# An antibody Fv against a DUF211 domain-containing protein

The target was a DUF211 domain-containing protein from a Micrarchaeota archaeon.

Target sequence: MEDVRVRKIVLDVLKPMEPSILEVARNITALEGVDGVYIDLLEIDKKVENVKIAVRGKNLSYFEINQVIESTGATIHSIDHAYTVREGTPRYEGFD

Starting Fv, with heavy (HC) and light (LC) chains each numbered sequentially: VH: EVQLVESGGGLVQPGGSLRLSCAASGFTDDFIAIHWVRQAPGKGLEWVAYINDVLELTYYADSVKGRFTISADTSKNTAYLQMNSLRAEDTAVYYCARDAPGGGGIYVPDGELVYWGQGTLVTVSS VL: DIQMTQSPSSLSASVGDRVTITCRASQSIYSKLAWYQQKPGKAPKLLIYSASSLQSGVPSRFSGSRSGTDFTLTISSLQPEDFATYYCQQGLLRPLTFGQGTKVEIK

Predicted complex (target, then binder):
């Protein structure tokens, strides 16, 4: 698995009203290896927000992302999409 | 300079199909997040559909579910609205619209529509 | 769905008048409300976002306010270019919903 890298994860998340969506986005973005965080509100009831979160990066850690999400009192409902690539062999093309 | 340009409107018979395009240019982000909003002649604004290709989301108004399909081609920076089983009540000017671009790697939309195209007219008539 | 009830449906006013348009949400939307101006044959133009924040390039005679689920657009001194139709829109949840519109006409 050392050559397989996670580039994007899309998560369905149930979160309490606090912290805000923006604070959650900032906390995930602070993780090493995260290039961008995109969050959209799907549903809301009196005490709970259902959000969709996309995280992009070069080598994402689901474990670390989940820890940040759980630290807010939120729960990952499902992993809706994952994009992985095989990396580790450099491309070298010598021409003149 | 940010621009949204709709195309593909025209005259079509009831039960027919039409595909609208929304070409985006001048945005600095690398994803598509587009709303379609329509306005029947002399009437108010009605939200129709939404796509966000980084979040892998599509949404539809109840009035068009099962008949309309929204899609995107990221390589062309273009969203599409495929309209099937068209009816007279679908006659409208169709706008594409978008929230402000994301910045600093964070995108959290606030639900306001900052950028609008000029609209394309769809007429459904026998 | 969140319904937006806008009033009045139309009004007549003179240049220089103070104009007030109201919009009520059927449930709490916090401050997730936008106001748009639309002139005939043109796309809507965003005026106010987040209930009270003025969009860049919009004259300061436009202002927005919120009291609970009641929202107000105020034009402090109506100008000739302000004769248009105005819409409110909630942006909290999909489907996004608009008020019915308020046509502001020359008296």
């Amino acid at each position: 698995m050392e050559d397989v890298r996670v580039r994007k994860i899309v998560l369905d998340v149930l979160k309490p009203m606090e912290p805000s969506i923006l604070e959650v986005a900032r906390n995930i973005t602070a993780l090493e290896g995260v290039d961008g965080v995109y969050i959209d509100l799907l549903e809301i009831d009196k005490k709970v927000e259902n959000v969709k979160i996309a995280v992009r990066g070069k080598n994402l850690s689901y474990f670390e992302i989940n820890q940040v999400i759980e630290s807010t009192g939120a729960t990952i409902h499902s992993i809706d999409h994952a994009y992985t690539v095989r990396e580790g062999t450099p491309r070298y093309e010598g021409f003149d | 300079e940010v621009q949204l340009v709709e195309s593909g409107g025209g005259l079509v018979q009831p039960g027919g199909s039409l595909r609208l395009s929304c070409a985006a240019s001048g945005f600095t982000d690398d994803f598509i997040a587009i709303h379609w909003v329509r306005q029947a002649p002399g009437k108010g604004l009605e939200w129709v559909a939404y796509i966000n290709d980084v979040l892998e989301l599509t949404y539809y108004a109840d009035s068009v579910k099962g008949r309309f399909t929204i899609s995107a081609d990221t390589s062309k920076n273009t969203a599409y609205l495929q309209m099937n089983s068209l009816r007279a009540e679908d006659t409208a000017v169709y706008y594409c619209a978008r929230d402000a671009p994301g910045g600093g790697g964070i995108y959290v939309p606030d639900g306001e529509l900052v950028y609008w195209g000029q609209g394309t007219l769809v007429t459904v008539s026998s | 769905d969140i319904q937006m009830t806008q009033s009045p449906s139309s009004l007549s006013a003179s240049v220089g008048d103070r104009v007030t348009i109201t919009c009520r949400a059927s449930q709490s939307i916090y401050s997730k409300l936008a106001w748009y101006q639309q002139k005939p044959g043109k796309a809507p133009k965003l005026l106010i976002y987040s209930a009270s924040s003025l969009q860049s390039g919009v004259p300061s005679r436009f202002s927005g306010s919120r009291s609970g689920t009641d929202f107000t657009l105020t034009i402090s001194s109506l100008q000739p270019e302000d004769f248009a139709t105005y819409y409110c829109q909630q942006g909290l949840l999909r489907p996004l919903t608009f008020g019915q519109g308020t046509k502001v006409e020359i008296k």

Every structure and every gain or loss in binding described here was computed, not measured.

## CDR-H2, CDR-L3 and neighbouring loops

Trial 1 changed HC leucine 55 to phenylalanine and LC leucine 93 to methionine. Against the starting design, the first baseline, the variant was predicted to bind far more weakly. HC Leu55 had nestled among target strand residues Tyr38 to Asp40 and Lys52 to Ala54, and LC Leu93 against target Leu41 and Glu43. The variant could not be placed reliably, leaving its contacts unknown.

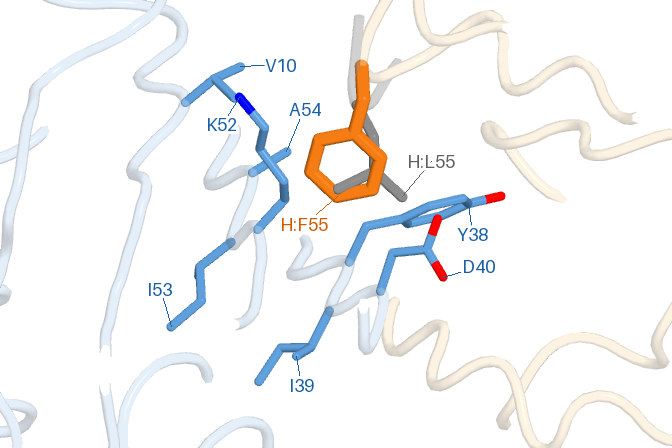
HC leucine 55 to phenylalanine near target Tyr38, Asp40 and Ala54, with the old side chain gray, the new one orange and the target blue. Only one of the repeated predictions is pictured each time, with dashes for its possible hydrogen bonds; the description keeps to bonds found in a majority of the models.

Trial 2 changed HC proline 109 to glutamate and LC leucine 93 to phenylalanine. The computed verdict was reduced binding. HC Pro109 had only grazed the target, whereas glutamate made a backbone hydrogen bond to target Ile39. However, it also brought negative charge beside target Asp40, and LC Phe93 lost target Leu41. Either could have outweighed the new bond.

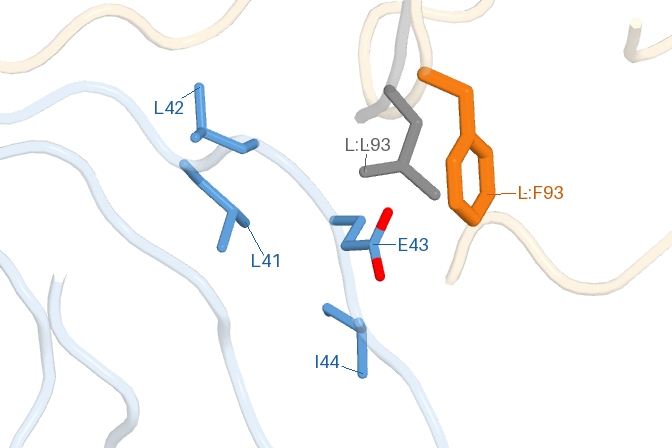
LC leucine 93 to phenylalanine near target Leu41 and Glu43.

In trial 3, HC valine 54 to tryptophan with HC isoleucine 106 to asparagine was predicted to reduce affinity relative to the baseline. Tryptophan kept valine's contacts with target Lys8, Tyr38 and Arg56 and spread further over the strands. HC Ile106 had rested on target helix residues Ala25, Arg26 and Thr29, which the polar asparagine only brushed, suggesting a loss of hydrophobic cover.

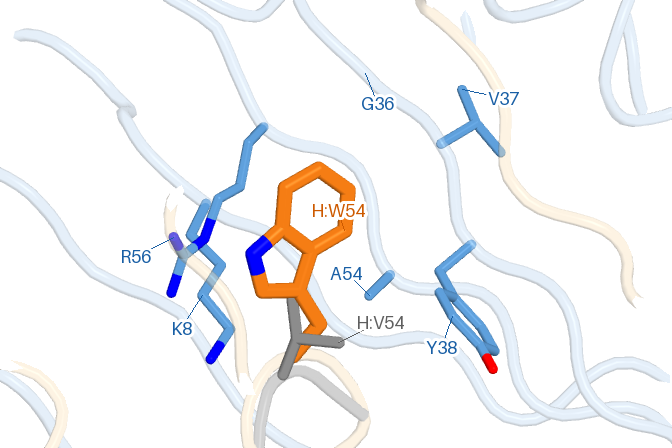
HC valine 54 to tryptophan near target Lys8, Tyr38 and Arg56.

Trial 4 changed HC phenylalanine 31 to tyrosine and LC leucine 92 to proline. Modelled binding afterwards was much weaker. Either ring at HC 31, in CDR-H1, met target Tyr38. LC Pro92 held target Leu41 but lost Ile44, which LC Tyr30 picked up. Proline may have strained CDR-L3, but the contacts alone did not explain so large a drop.

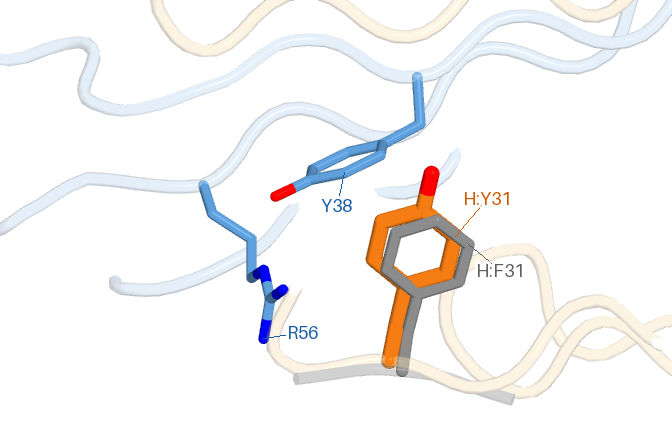
HC phenylalanine 31 to tyrosine near target Tyr38 and Arg56.

Trial 5 changed HC tyrosine 50 to histidine and HC leucine 55 to isoleucine. Versus the baseline, the variant was expected to bind more weakly. The shorter histidine lost tyrosine's hydrogen bond to target Asp40, although HC Tyr59 supplied another. Isoleucine, branching nearer the backbone, no longer reached target Ile39, Ile53 or Ala54, implying a shallower fit. None of the substitutions so far was kept.

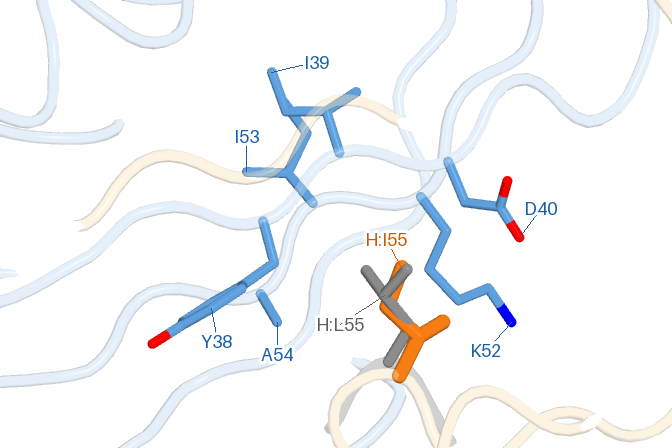
HC leucine 55 to isoleucine near target Tyr38, Ile53 and Ala54.

## Target His81 and the helix

Trial 6 changed HC asparagine 52 to serine and HC glutamate 56 to isoleucine. The predicted verdict was improved binding, and both entered the baseline. Neither residue at HC 52 engaged the target consistently. Isoleucine gave up glutamate's salt bridge to target Lys8 but stayed against target His81. The contacts did not explain the gain, though a nonpolar side chain may have been cheaper to shield from water.

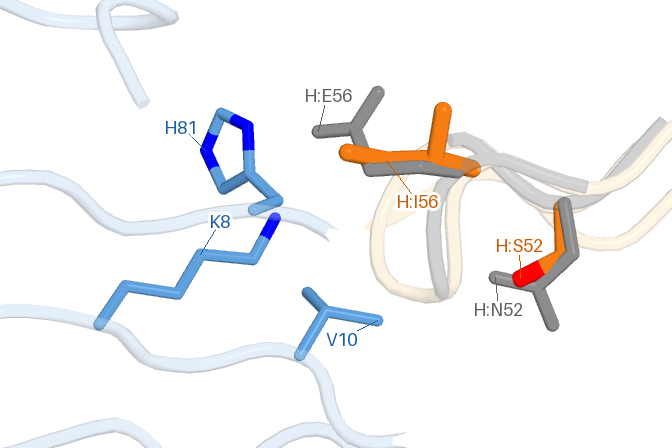
HC glutamate 56 to isoleucine and asparagine 52 to serine near target Lys8, Val10 and His81.

In trial 7, HC isoleucine 56 to leucine with HC isoleucine 106 to threonine was predicted to reduce affinity sharply, and neither was kept. Leucine still met target His81. Threonine traded isoleucine's broad helix contact for a hydrogen bond to target Thr29. As with asparagine, a polar group seemed a poor replacement for hydrocarbon here.

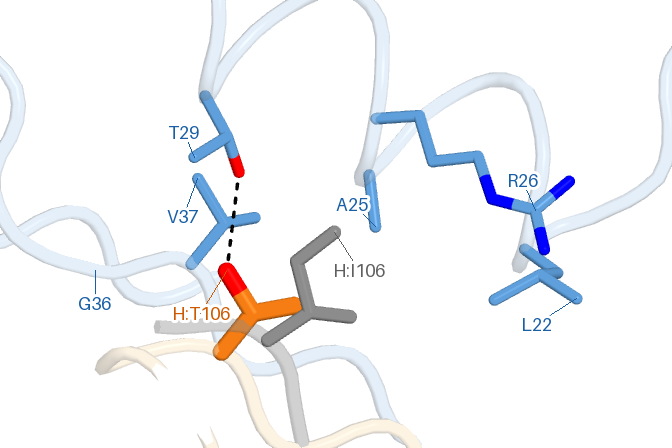
HC isoleucine 106 to threonine near target Ala25, Arg26 and Thr29.

## The strand around target Asp40

Trial 8 changed HC serine 52 back to asparagine and HC proline 109 to arginine. Computed binding was stronger, and this became the baseline. HC 52 still lacked a lasting contact. Arginine, which has the backbone NH that proline lacks, bonded to the backbone of target Ile39, as glutamate had. It also formed a salt bridge with target Asp40 and a hydrogen bond to the backbone of target Leu41, so complementary charge plausibly mattered.

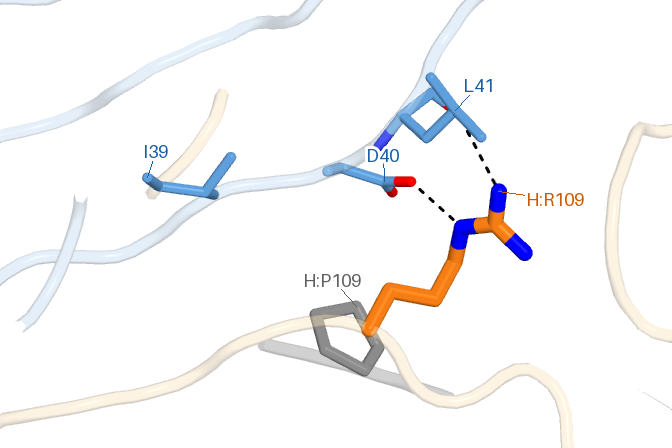
HC proline 109 to arginine near target Ile39, Asp40 and Leu41.

Trial 9 changed HC valine 54 to aspartate and LC leucine 93 to isoleucine. Beside the baseline, the variant was predicted to bind far more weakly and was dropped. No dependable binding arrangement emerged. Putting a charge where valine had covered target Tyr38 may have been costly, as may reshaping the contact with target Leu41.

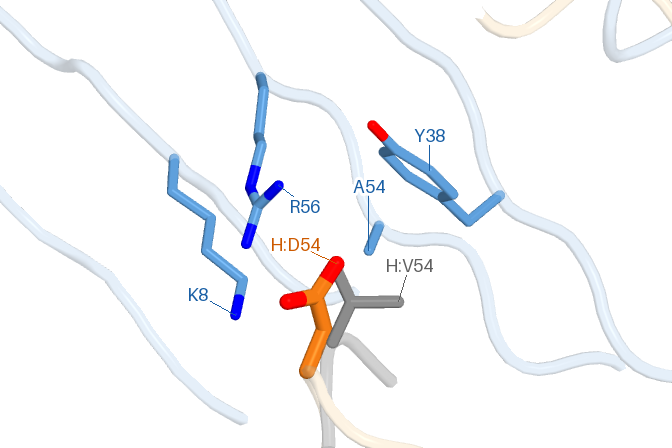
HC valine 54 to aspartate near target Lys8, Tyr38 and Arg56, with the variant laid onto the earlier design's pose.

Trial 10 changed HC tyrosine 59 to histidine and LC leucine 93 to tryptophan. The modelled verdict was greatly reduced binding, leaving the baseline unchanged. Histidine lost tyrosine's faint contact with target Leu42. Tryptophan, like phenylalanine, retained target Glu43 but not Leu41, suggesting that rings fitted this spot less well than leucine.

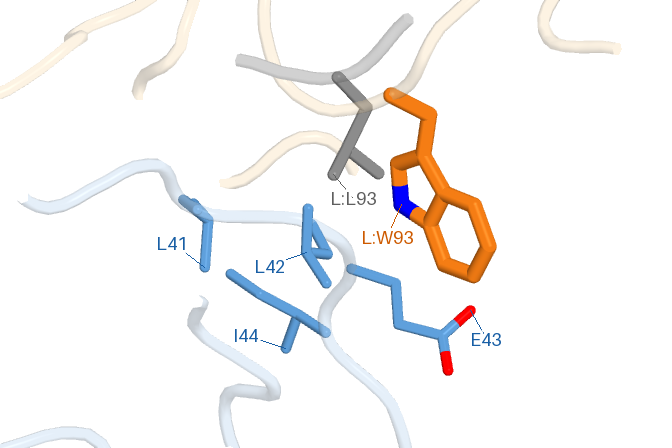
LC leucine 93 to tryptophan near target Leu41 and Glu43.

In trial 11, HC leucine 55 to alanine with HC tyrosine 107 to tryptophan was predicted to lower affinity steeply, and both were discarded. Tryptophan preserved tyrosine's backbone hydrogen bonds to target Val37 and Ile39 and its contact with Tyr38. Alanine reached only target Tyr38, probably leaving leucine's niche unfilled.

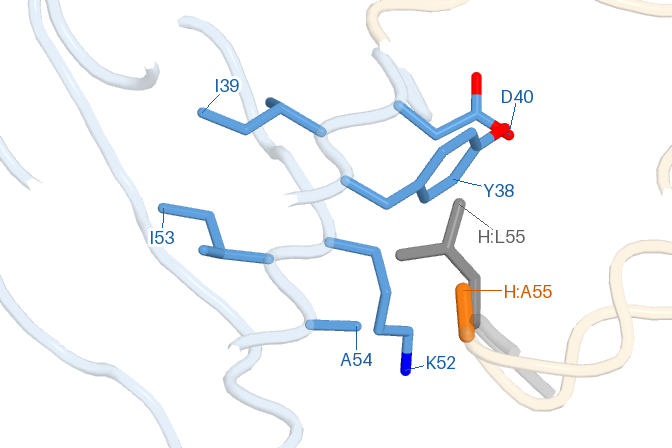
HC leucine 55 to alanine near target Tyr38, Asp40 and Ala54.

Trial 12 changed HC tyrosine 107 to arginine and HC valine 108 to isoleucine. Expected binding was much weaker, so the baseline stood. Isoleucine touched target Ile21 and Leu22, just as valine had. Arginine stayed against target Tyr38 but lost the backbone bonds to Val37 and Ile39, while HC Arg109 lost its bond to target Leu41. An aromatic residue at HC 107 may help hold CDR-H3 along the strand.

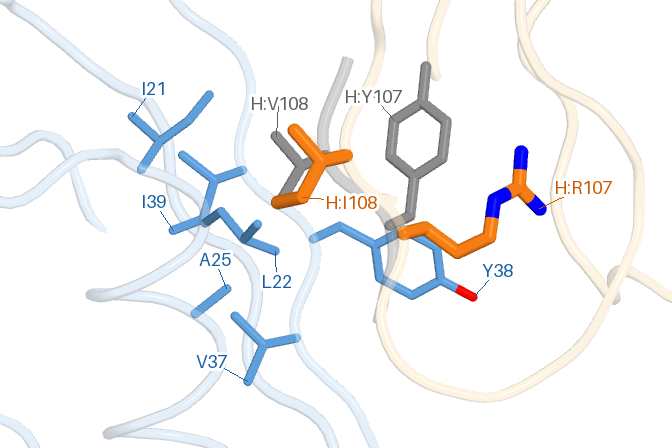
HC tyrosine 107 to arginine and valine 108 to isoleucine near target Ile21, Val37, Tyr38 and Ile39.

Trial 13 changed HC leucine 113 to phenylalanine and LC arginine 94 to leucine. Versus the baseline, the variant was predicted to bind tighter, and both were carried forward. Neither new residue held a contact with the target, and LC Arg94's salt bridge to target Asp40 vanished. The contacts thus offered no explanation, though with HC Arg109 already pairing with that aspartate, another positive charge may have been redundant.

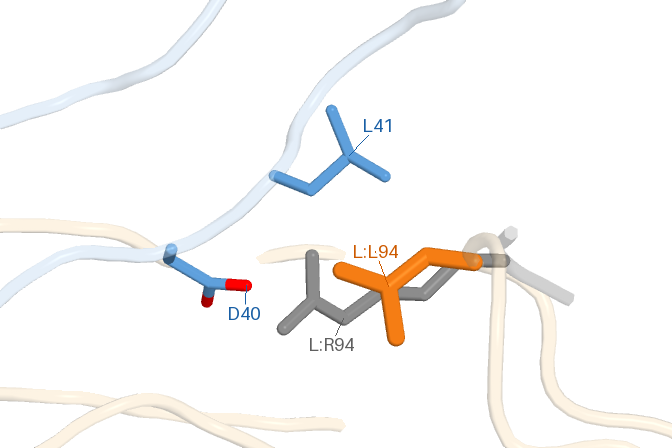
LC arginine 94 to leucine near target Asp40 and Leu41.

## CDR-H2 and CDR-H3 around target Tyr38

Trial 14 changed HC valine 54 to leucine and LC leucine 93 to methionine. The computed verdict was a large loss of binding, and neither was kept. HC Leu54 retained valine's contacts and added side-chain contact with target Lys8 and Ala54. LC Met93 lost target Leu41, as the aromatic replacements had. Crowding at HC 54 or that lost contact could have been responsible.

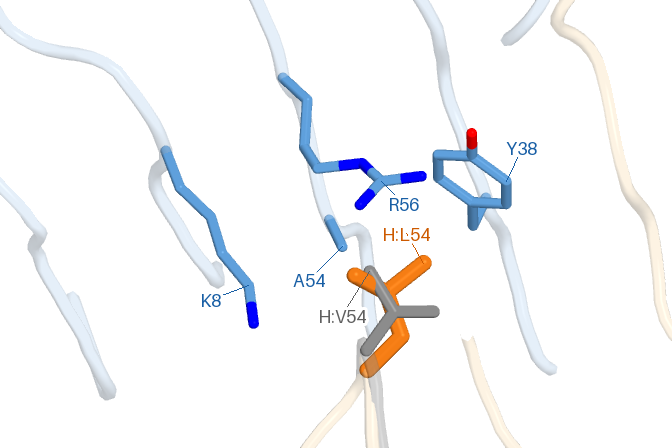
HC valine 54 to leucine near target Lys8, Tyr38, Ala54 and Arg56.

In trial 15, HC valine 54 to glutamate with HC glycine 105 to tryptophan was predicted to reduce affinity greatly, and the baseline stayed. Glutamate formed salt bridges with target Lys8 and Arg56 but left Tyr38. Tryptophan kept glycine's backbone bond to target Val37 and reached Thr29 and Asp35. The additions apparently failed to offset lost nonpolar contact or lost glycine flexibility.

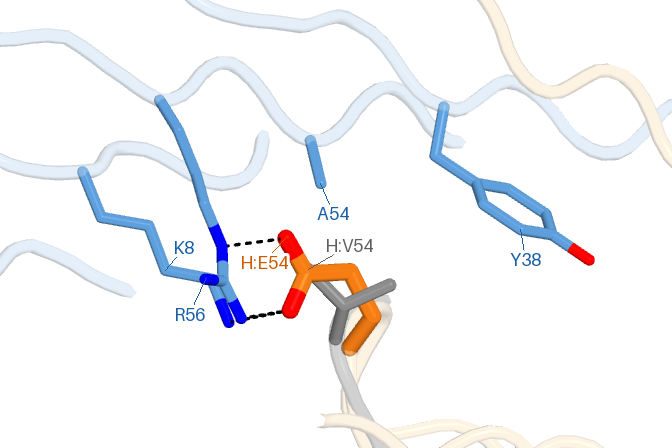
HC valine 54 to glutamate near target Lys8, Tyr38 and Arg56.

Trial 16 changed HC valine 54 to threonine and HC leucine 55 to valine. Modelled binding was far weaker, and both were set aside. Threonine lost target Arg56. HC Val55 gained a backbone hydrogen bond to target Lys52 but, like isoleucine and alanine, missed Ile53 and Ala54, again suggesting that leucine's reach mattered.

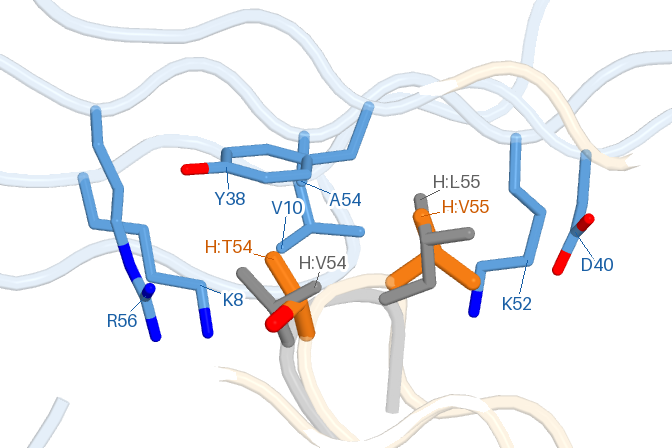
HC leucine 55 to valine and valine 54 to threonine near target Tyr38, Lys52, Ala54 and Arg56.

Trial 17 changed HC aspartate 53 to glutamine and HC isoleucine 106 to tryptophan. Against the baseline, the variant was expected to bind much more weakly and was not retained. Either residue at HC 53 merely skimmed target Lys8. Tryptophan lost isoleucine's helix contacts, and HC Phe31 left target Tyr38. HC 106 seemed to need compactness as well as hydrophobicity.

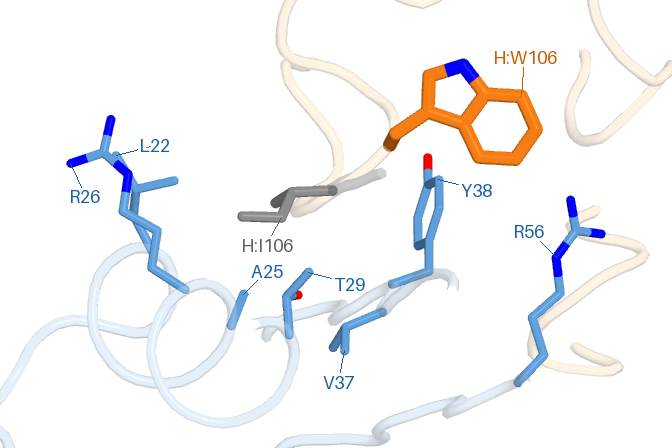
HC isoleucine 106 to tryptophan near target Ala25, Arg26, Thr29 and Val37.

Trial 18 changed HC valine 54 to leucine and HC arginine 109 to phenylalanine. The predicted verdict was sharply reduced binding, and neither was adopted. Leucine behaved as in trial 14. Phenylalanine kept the backbone bond to target Ile39 but lost the Asp40 salt bridge and Leu41 hydrogen bond. This supported a role for arginine's charged tip, though the leucine could also have contributed.

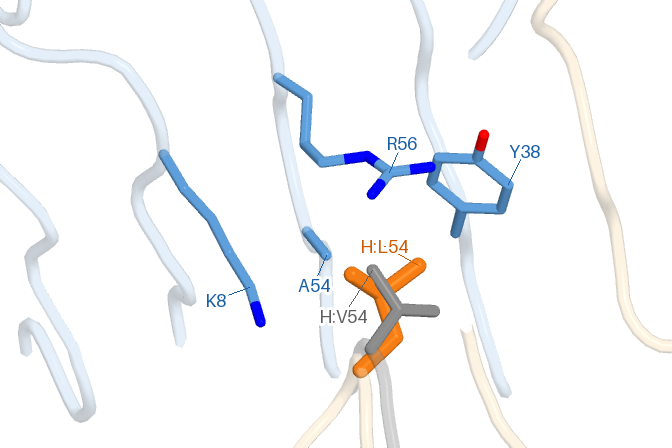
HC valine 54 to leucine beside target Lys8, Tyr38, Ala54 and Arg56.

## The whole interface

The best design came from trial 13, with a confidently modelled interface and predicted binding far stronger than at the start. It carried HC glutamate 56 to isoleucine, HC proline 109 to arginine, HC leucine 113 to phenylalanine and LC arginine 94 to leucine.

Final sequence: VH: EVQLVESGGGLVQPGGSLRLSCAASGFTDDFIAIHWVRQAPGKGLEWVAYINDVLILTYYADSVKGRFTISADTSKNTAYLQMNSLRAEDTAVYYCARDAPGGGGIYVRDGEFVYWGQGTLVTVSS VL: DIQMTQSPSSLSASVGDRVTITCRASQSIYSKLAWYQQKPGKAPKLLIYSASSLQSGVPSRFSGSRSGTDFTLTISSLQPEDFATYYCQQGLLLPLTFGQGTKVEIK

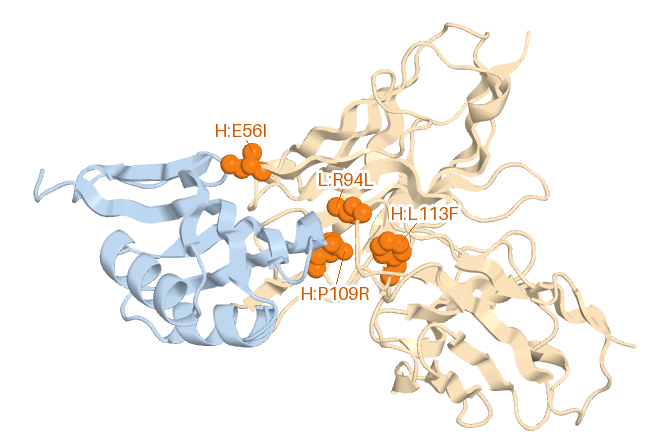
The final complex, with the target pale blue, the binder pale orange and side chains that differ from the start as orange spheres.

Because substitutions came in pairs, individual preferences remained inferences. The predictions favored CDR-H3 lying along the target's Val37 to Ile39 backbone, with glycine at HC 105, tyrosine at HC 107 and arginine at HC 109, which joined HC Tyr50 in engaging target Asp40. At the edge, HC Asp30 paired with target Arg56.

Elsewhere they favored closely fitted nonpolar side chains: HC Phe31 and Val54 on target Tyr38, HC Leu55 reaching target Ala54, HC Ile56 by target His81, HC Ile106 on the helix, and LC Leu92 and Leu93 on target Leu41. They argued against resizing or rebranching HC Leu55 or LC Leu93, polar or bulky residues at HC 54 or 106, and acidic or aromatic residues at HC 109. Extra contacts, even salt bridges, did not by themselves bring stronger predicted binding.